Nanobody substitutions against an Enterococcus HicB-like antitoxin

A phenylalanine projecting from a helix, beside a set of strands, marks the site on the target, a HicB-like antitoxin domain-containing protein from Enterococcus. The binder is a 117-residue nanobody. All structures and outcomes here are computed predictions, untested by experiment.

Target sequence: MNSKEFVFAMRISRLAENDYFIDYPFDGMTISGSAETLTEAVELAKSSLEFTLFDIYEAKESFPEMDEGALSELEKKKEANQYITLVATNLTAILKRFSEEPVKRMVSIKKYQDFYLNNNNISISKYVQEKIDQDIQKV

Starting nanobody: EVQLVESGGGLVQTGGSLRLSCTASGSLSGFAGMGWYRQVPGTQYELVAGIARRGGTIYEDSVKGRFTISRDNAKNTLYLQMNSLKPEDTGMYYCAGLNLRDFRYSWGQGTQVTVSS

Backbone model:
């Protein structure tokens, strides 16, 4: 019923004024990047995580899980220039962000189905999109 | 599409040095950050060294003090100077960068580093 939900810790390292590095310092995903402000670093951490999860979904691979034990160890030994941020998201939000572009596909429907759609002024494109969105939320 | 090509790998004895190079077909400025990654067979890629847009660096604990990442933006080239090499450093080394526009990594083909005892 509900969309698949995710929470992952990301590490942000301040290397100098206006020079930040972000990474995922656990097994399961390979994520790193750079930003010039803390705000940009937090936003990039979320964006890069969401895209990585999207890539896993497209590849039909199993999603990693947040290892809370590894997170606890990291919190104990992180350096003063490091921030640990928890990033929450869900599969529906991810798919909408990275696959919003419309795609055309040829479909065939039965004549009685076409009569129904026409008689109720229902766009087949909109109907299909809404039903697919509903099904995605059950993942 | 910026392509990345690694070079400089090879066979070296314990205690030796290698310098890896990663040449981009275009500007490095399109990347949010770049790094060297290595893969031990059967495992995930791990970040060995990273360099941020303004030149700050980060290193995996096991390579701190032995490896140095650097770049030459005029030559569109990323470097990894590897000193005091150990057999544990053996692996396939990749250059990678996070593309700002689509959040995809551009990866090189890899260069093999083998450290003999």
């Amino acid at each position: 019923m509900n969309s698949k939900e995710f929470v992952f810790a990301m590490r942000i390292s301040r290397l100098a004024e206006n020079d930040y590095f972000i990474d995922y310092p656990f097994d399961g995903m390979t994520i790193s990047g750079s930003a010039e402000t803390l705000t940009e670093a937090v936003e990039l951490a979320k964006s890069s995580l969401e895209f990585t999860l999207f890539d896993i979904y497209e590849a039909k691979e199993s999603f990693p899980e947040m290892d809370e034990g590894a997170l606890s160890e990291l919190e104990k030994k992180k350096e003063a220039n490091q921030y640990i941020t928890l990033v929450a998201t869900n599969l529906t939000a991810i798919l909408k962000r990275f696959s919003e572009e419309p795609v055309k596909r040829m479909v065939s429907i039965k004549k009685y189905q076409d009569f129904y759609l026409n008689n109720n002024n229902i766009s087949i494109s909109k109907y299909v999109q809404e039903k697919i969105d509903q099904d995605i939320q059950k993942v | 599409e910026v392509q990345l090509v690694e070079s400089g790998g090879g066979l070296v004895q314990t205690g030796g040095s290698l310098r890896l190079s990663c040449t981009a077909s275009g500007s490095l400025s399109g990347f949010a950050g770049m790094g060297w990654y290595r893969q031990v067979p059967g495992t995930q890629y791990e970040l060995v060294a990273g360099i941020a847009r303004r030149g700050g660096t980060i290193y995996e604990d096991s390579v701190k003090g032995r490896f140095t990442i650097s770049r030459d933006n005029a030559k569109n080239t990323l470097y990894l100077q590897m000193n005091s090499l150990k057999p544990e450093d053996t692996g396939m080394y990749y250059c990678a960068g996070l593309n700002l526009r689509d959040f995809r990594y551009s990866w090189g083909q890899g260069t093999q580093v083998t450290v003999s005892s």

Numbering is sequential along each chain and follows no antibody scheme. Each candidate is made from and compared with the current lead, initially the starting nanobody.

The first candidate carries S29L in CDR1 and A52G in CDR2, and there is reason to expect that binding is about unchanged. Binder position 29 has no steady target contact as either residue. Binder Ala52 only grazes target Leu15, Asp19, Tyr20, Phe21 and Ser34, and glycine no longer reaches the two aromatic residues. Elsewhere, binder Arg104 gains a salt bridge to target Asp55, while binder Arg54 loses a backbone hydrogen bond to target Asp19. These changes may offset each other. Neither substitution is kept.

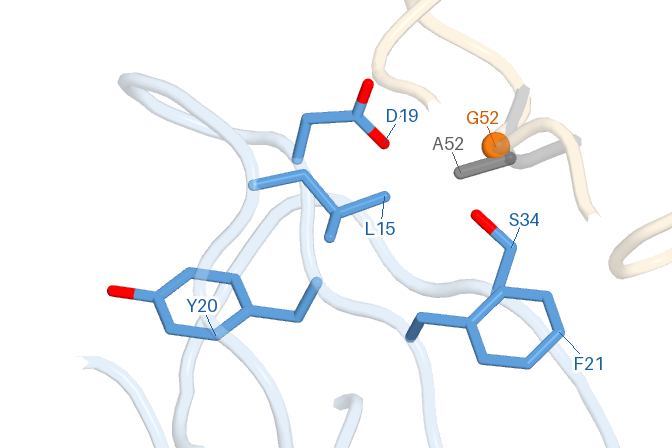
A52G near target Leu15, Asp19 and Phe21, with the old side chain gray, the new one orange and target residues blue. Dashes in these pictures mark polar contacts in a single prediction; the discussion ignores those that don't recur across predictions.

The G50N variant, altered in CDR2, is predicted to bind less strongly than the current lead. Binder Gly50 lightly brushes target Phe21, so there may be little room for an asparagine side chain. The variant cannot be placed reliably on the target, which leaves this an inference.

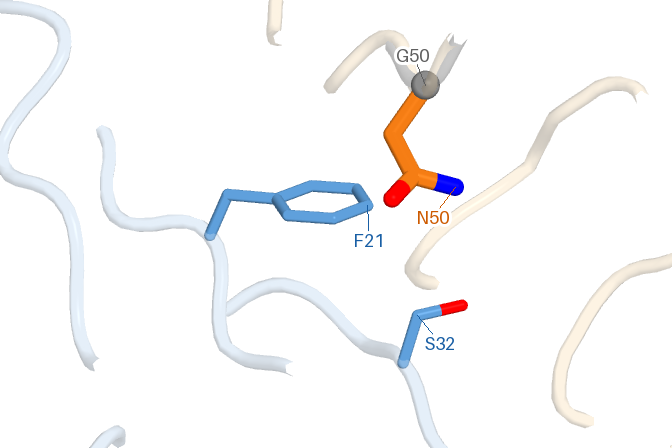
G50N overlaid on the earlier pose, beside target Phe21 and Ser32.

A candidate combining G56M and F103T underperforms the current lead in modelled binding. Binder Gly56 makes a backbone hydrogen bond to target Asp19, and binder Phe103, in CDR3, rests against the target's helical Leu44, Ser47 and Phe51. Methionine may strain CDR2, and threonine offers less nonpolar surface than a ring, but the new pose is uncertain and the effects cannot be separated.

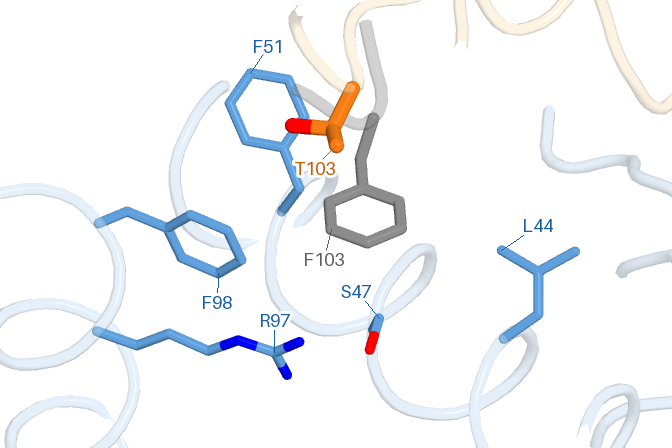
F103T overlaid on the earlier pose, beside target Leu44, Ser47 and Phe51.

Together, A32S in CDR1 and A52Y in CDR2 are predicted to disfavor binding. Binder Ala32 pairs backbone to backbone with target Ser34, a bond serine could in principle keep. Binder Ala52 lies close to the target's strands, where tyrosine may be too bulky. No dependable pose emerges to test either idea.

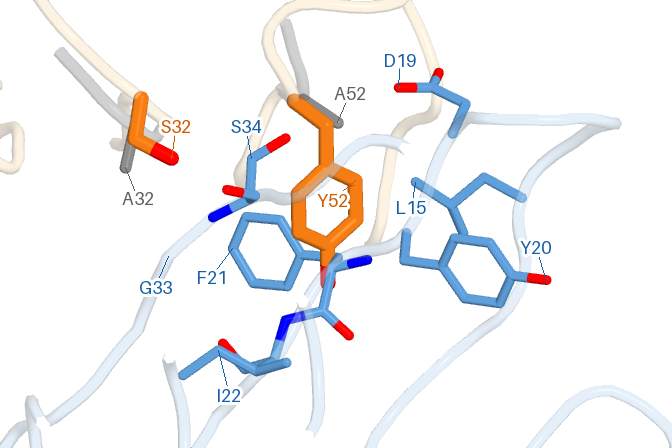
A52Y and A32S overlaid on the earlier pose, near target Tyr20, Phe21 and Ser34.

With G33E and R54L applied, binding is expected to be reduced. Binder Gly33 sits just against target Gly33 and Ser34, where glutamate could crowd the strand. Binder Arg54 packs against and hydrogen bonds to target Asn18 and Asp19, and forms a salt bridge with target Glu36 that leucine cannot make. Either change could be responsible, and the variant's placement is unresolved.

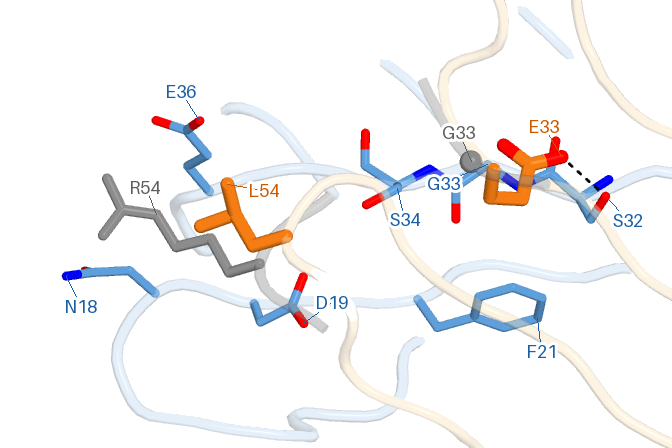
R54L and G33E with target Asn18, Asp19, Ser34 and Glu36.

There is reason to expect that F103Y makes binding stronger. Binder Tyr103 lies against target Leu44, Ser47 and Phe51 just as phenylalanine does, so the contacts do not explain the gain. The ring preserves the packing, and its hydroxyl may suit a partly exposed position. This candidate becomes the current lead.

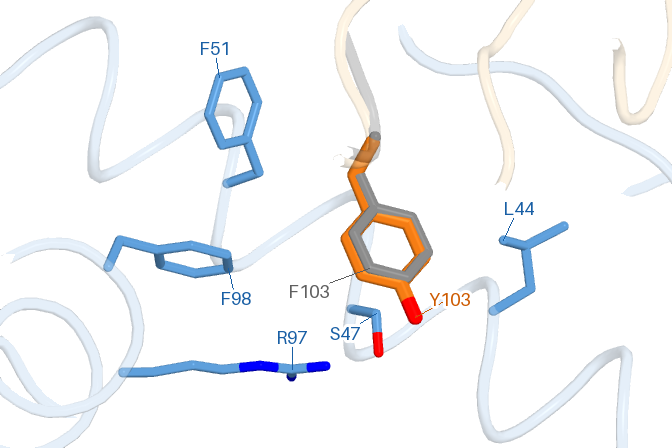
F103Y against target Leu44, Ser47 and Phe51.

The variant with A52G and G56S, both in CDR2, is predicted to bind far less strongly than the current lead. It has no reliable pose, so the fate of the bond between binder Gly56 and target Asp19 is unknown. Losing the light contacts of binder Ala52 is tolerated alongside S29L, which casts suspicion on G56S. The loop may need a backbone shape that glycine adopts easily, although no candidate tests this alone.

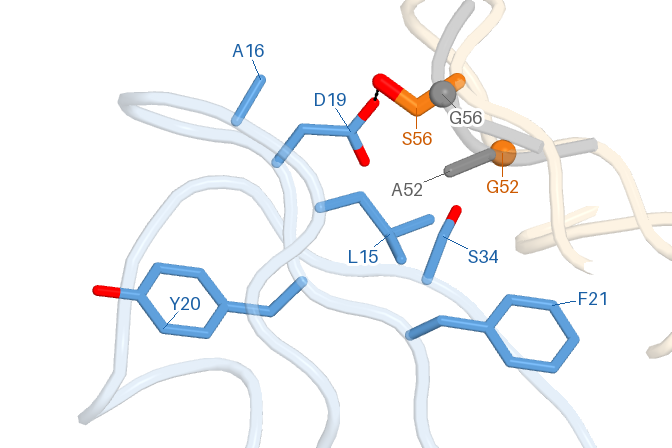
G56S and A52G near target Leu15, Asp19 and Phe21.

A candidate with R53G and I58T, also in CDR2, outperforms the current lead in modelled binding. Binder Gly53 keeps arginine's backbone hydrogen bond to target Ser34 and adds one to target Asp19, perhaps because a more flexible loop settles closer. Binder Thr58, branched like isoleucine, still leans on target Phe21, while binder Arg54 loses its packing against target Glu36. The credit cannot be divided, and both substitutions are carried forward.

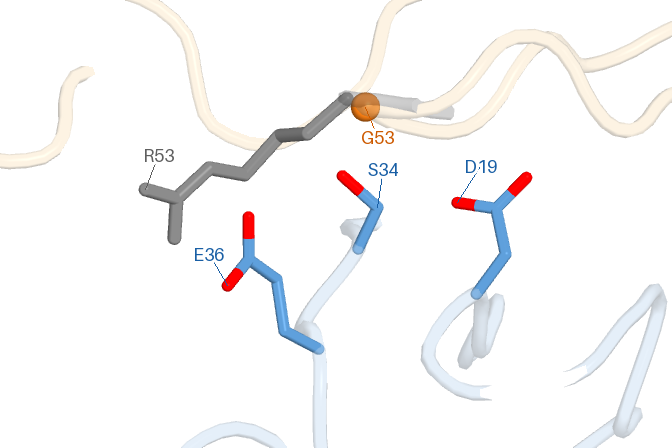
R53G with target Asp19, Ser34 and Glu36.

Within CDR3, D102S and Y105Q together are predicted to favor binding by a large margin. Binder position 102 only skims target Phe51 before and after, but sheds a negative charge facing an acidic target. Binder Gln105 keeps tyrosine's contact with target Ile31 and its hydrogen bond to the backbone of target Ser32, and trades packing on that serine for a further hydrogen bond. Binder Leu98 now packs against target Ser32 and Gly33, and binder Ala52 against target Phe21, suggesting a closer overall fit. Both substitutions enter the current lead.

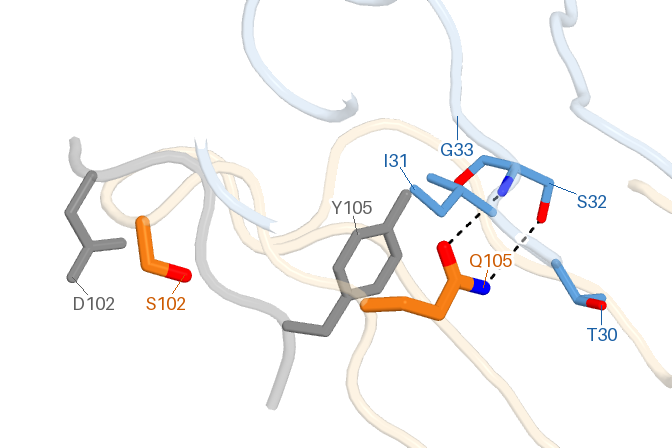
Y105Q and D102S with target Thr30, Ile31, Ser32 and Gly33.

With I51K and R54H applied, binding is expected to be sharply reduced. Binder Ile51 hardly meets target Phe21 and probably supports the nanobody's own core, a poor setting for lysine. Histidine is shorter than arginine and mostly neutral, so it is unlikely to keep the salt bridge from binder position 54 to target Glu36. The predicted pose is too uncertain to confirm either explanation.

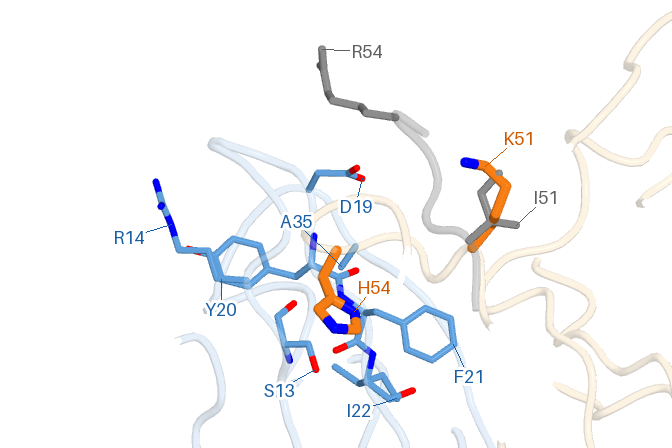
R54H and I51K overlaid on the earlier pose, near target Asp19, Tyr20 and Phe21.

There is reason to expect that Q105F makes binding weaker. The ring covers target Thr30, Ile31 and Ser32 but cannot make glutamine's hydrogen bonds to that serine. Despite new contacts elsewhere, the backbone pairing of binder Ala32 with target Ser34 disappears, as does the packing of binder Leu98 on target Ser32. This single substitution suggests that hydrogen bonding matters more here than nonpolar coverage.

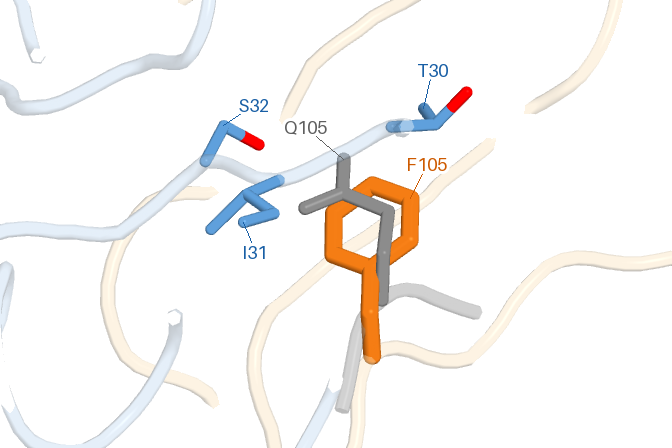
Q105F beside target Thr30, Ile31 and Ser32.

The variant carrying T58N and Y103A is predicted to bind far less strongly than the current lead. Binder Asn58 contacts target Leu15 instead of Phe21. Binder Ala103 loses target Leu44 and Ser47 and scarcely reaches Phe51. Thinner packing on both the strands and the helix may account for the size of the drop.

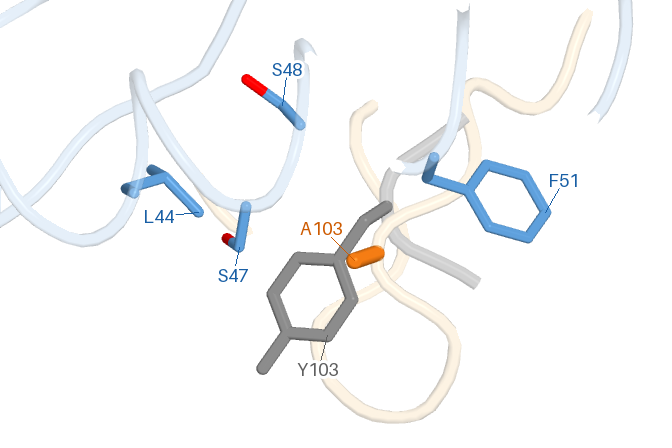
Y103A facing target Leu44, Ser47, Ser48 and Phe51.

A candidate with G33R and L98I greatly underperforms the current lead in modelled binding. In the lead, binder Gly33 makes a backbone hydrogen bond to target Ser34, and binder Leu98 bridges the target's strand (Ser32, Gly33) and helix (Leu44, Ser48). The variant docks differently: binder Arg33 forms salt bridges with target Asp55 and Glu58, both new residues touch target Phe51, and binder Ile98 also meets target Phe98. Arginine's bulk or isoleucine's branching may prevent the original fit, and the new charge pairs apparently do not compensate.

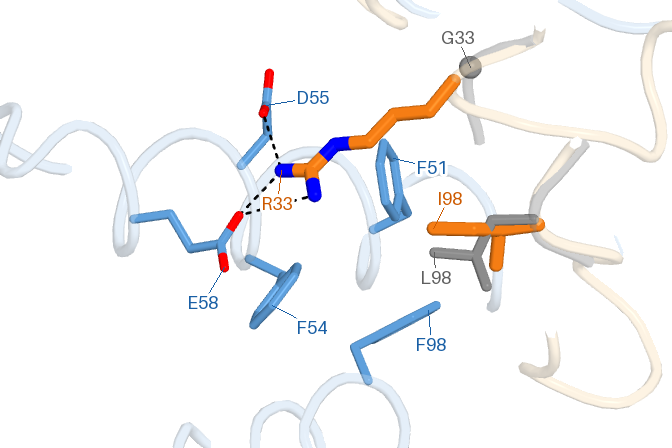
L98I and G33R near target Phe51, Asp55, Glu58 and Phe98, with the old binder overlaid on the new pose.

Within CDR3, Y103N and Q105D together are predicted to disfavor binding. Of tyrosine's helical contacts, binder Asn103 retains only target Phe51. Binder Asp105 still touches target Ile31 but loses the hydrogen bonds to target Ser32, plausibly because it is shorter than glutamine and lacks an amide donor. CDR1 also loses its backbone-to-backbone pairing with target Ser34, though it stays in contact.

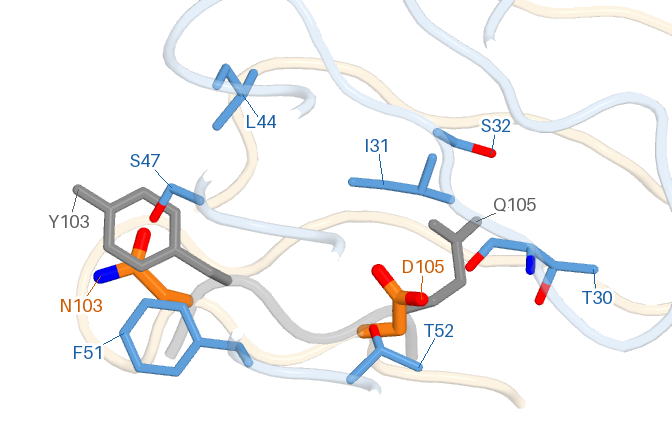
Y103N and Q105D with target Ile31, Ser32, Leu44 and Phe51.

With Y103T applied, binding is expected to be reduced. Binder Thr103 reaches target Phe51 but no longer Leu44 or Ser47. Contacts along the strand rearrange too, and binder Ala32 loses its pairing with target Ser34. Because this substitution stands alone, it supports the inference that position 103 needs a ring large enough to span the helical patch.

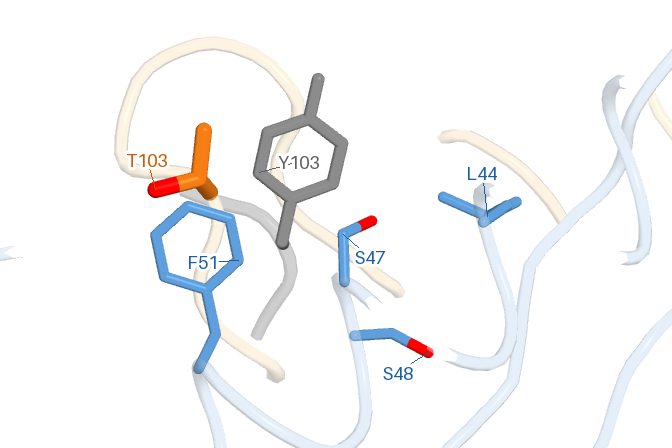
Y103T facing target Leu44, Ser47, Ser48 and Phe51.

The best design overall carries R53G, I58T, D102S, F103Y and Y105Q. It is predicted to bind far better than the starting nanobody, with moderate confidence in the modelled interface.

Final sequence: EVQLVESGGGLVQTGGSLRLSCTASGSLSGFAGMGWYRQVPGTQYELVAGIAGRGGTTYEDSVKGRFTISRDNAKNTLYLQMNSLKPEDTGMYYCAGLNLRSYRQSWGQGTQVTVSS

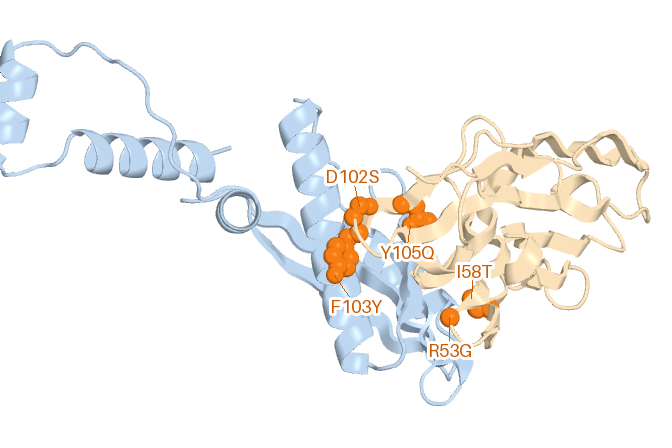
The whole final complex, with the target pale blue, the binder pale orange and side chains that differ from the start as orange spheres.

The predictions favor a binder that holds the target's helix and strands at once. Binder position 103 does best with an aromatic ring, preferably tyrosine, across target Leu44, Ser47 and Phe51. At binder position 105, glutamine's neutral amide suits target Ser32 better than phenylalanine or aspartate does. Evidence from paired substitutions, which is less direct, supports keeping binder Leu98 between strand and helix, Arg54 opposite target Glu36, Thr58 on target Phe21, glycine at binder position 53 and serine at 102. The changes to avoid are small side chains at binder position 103 and, with varying certainty, larger ones at binder positions 33, 50, 52 and 56, where the loops run close to the target.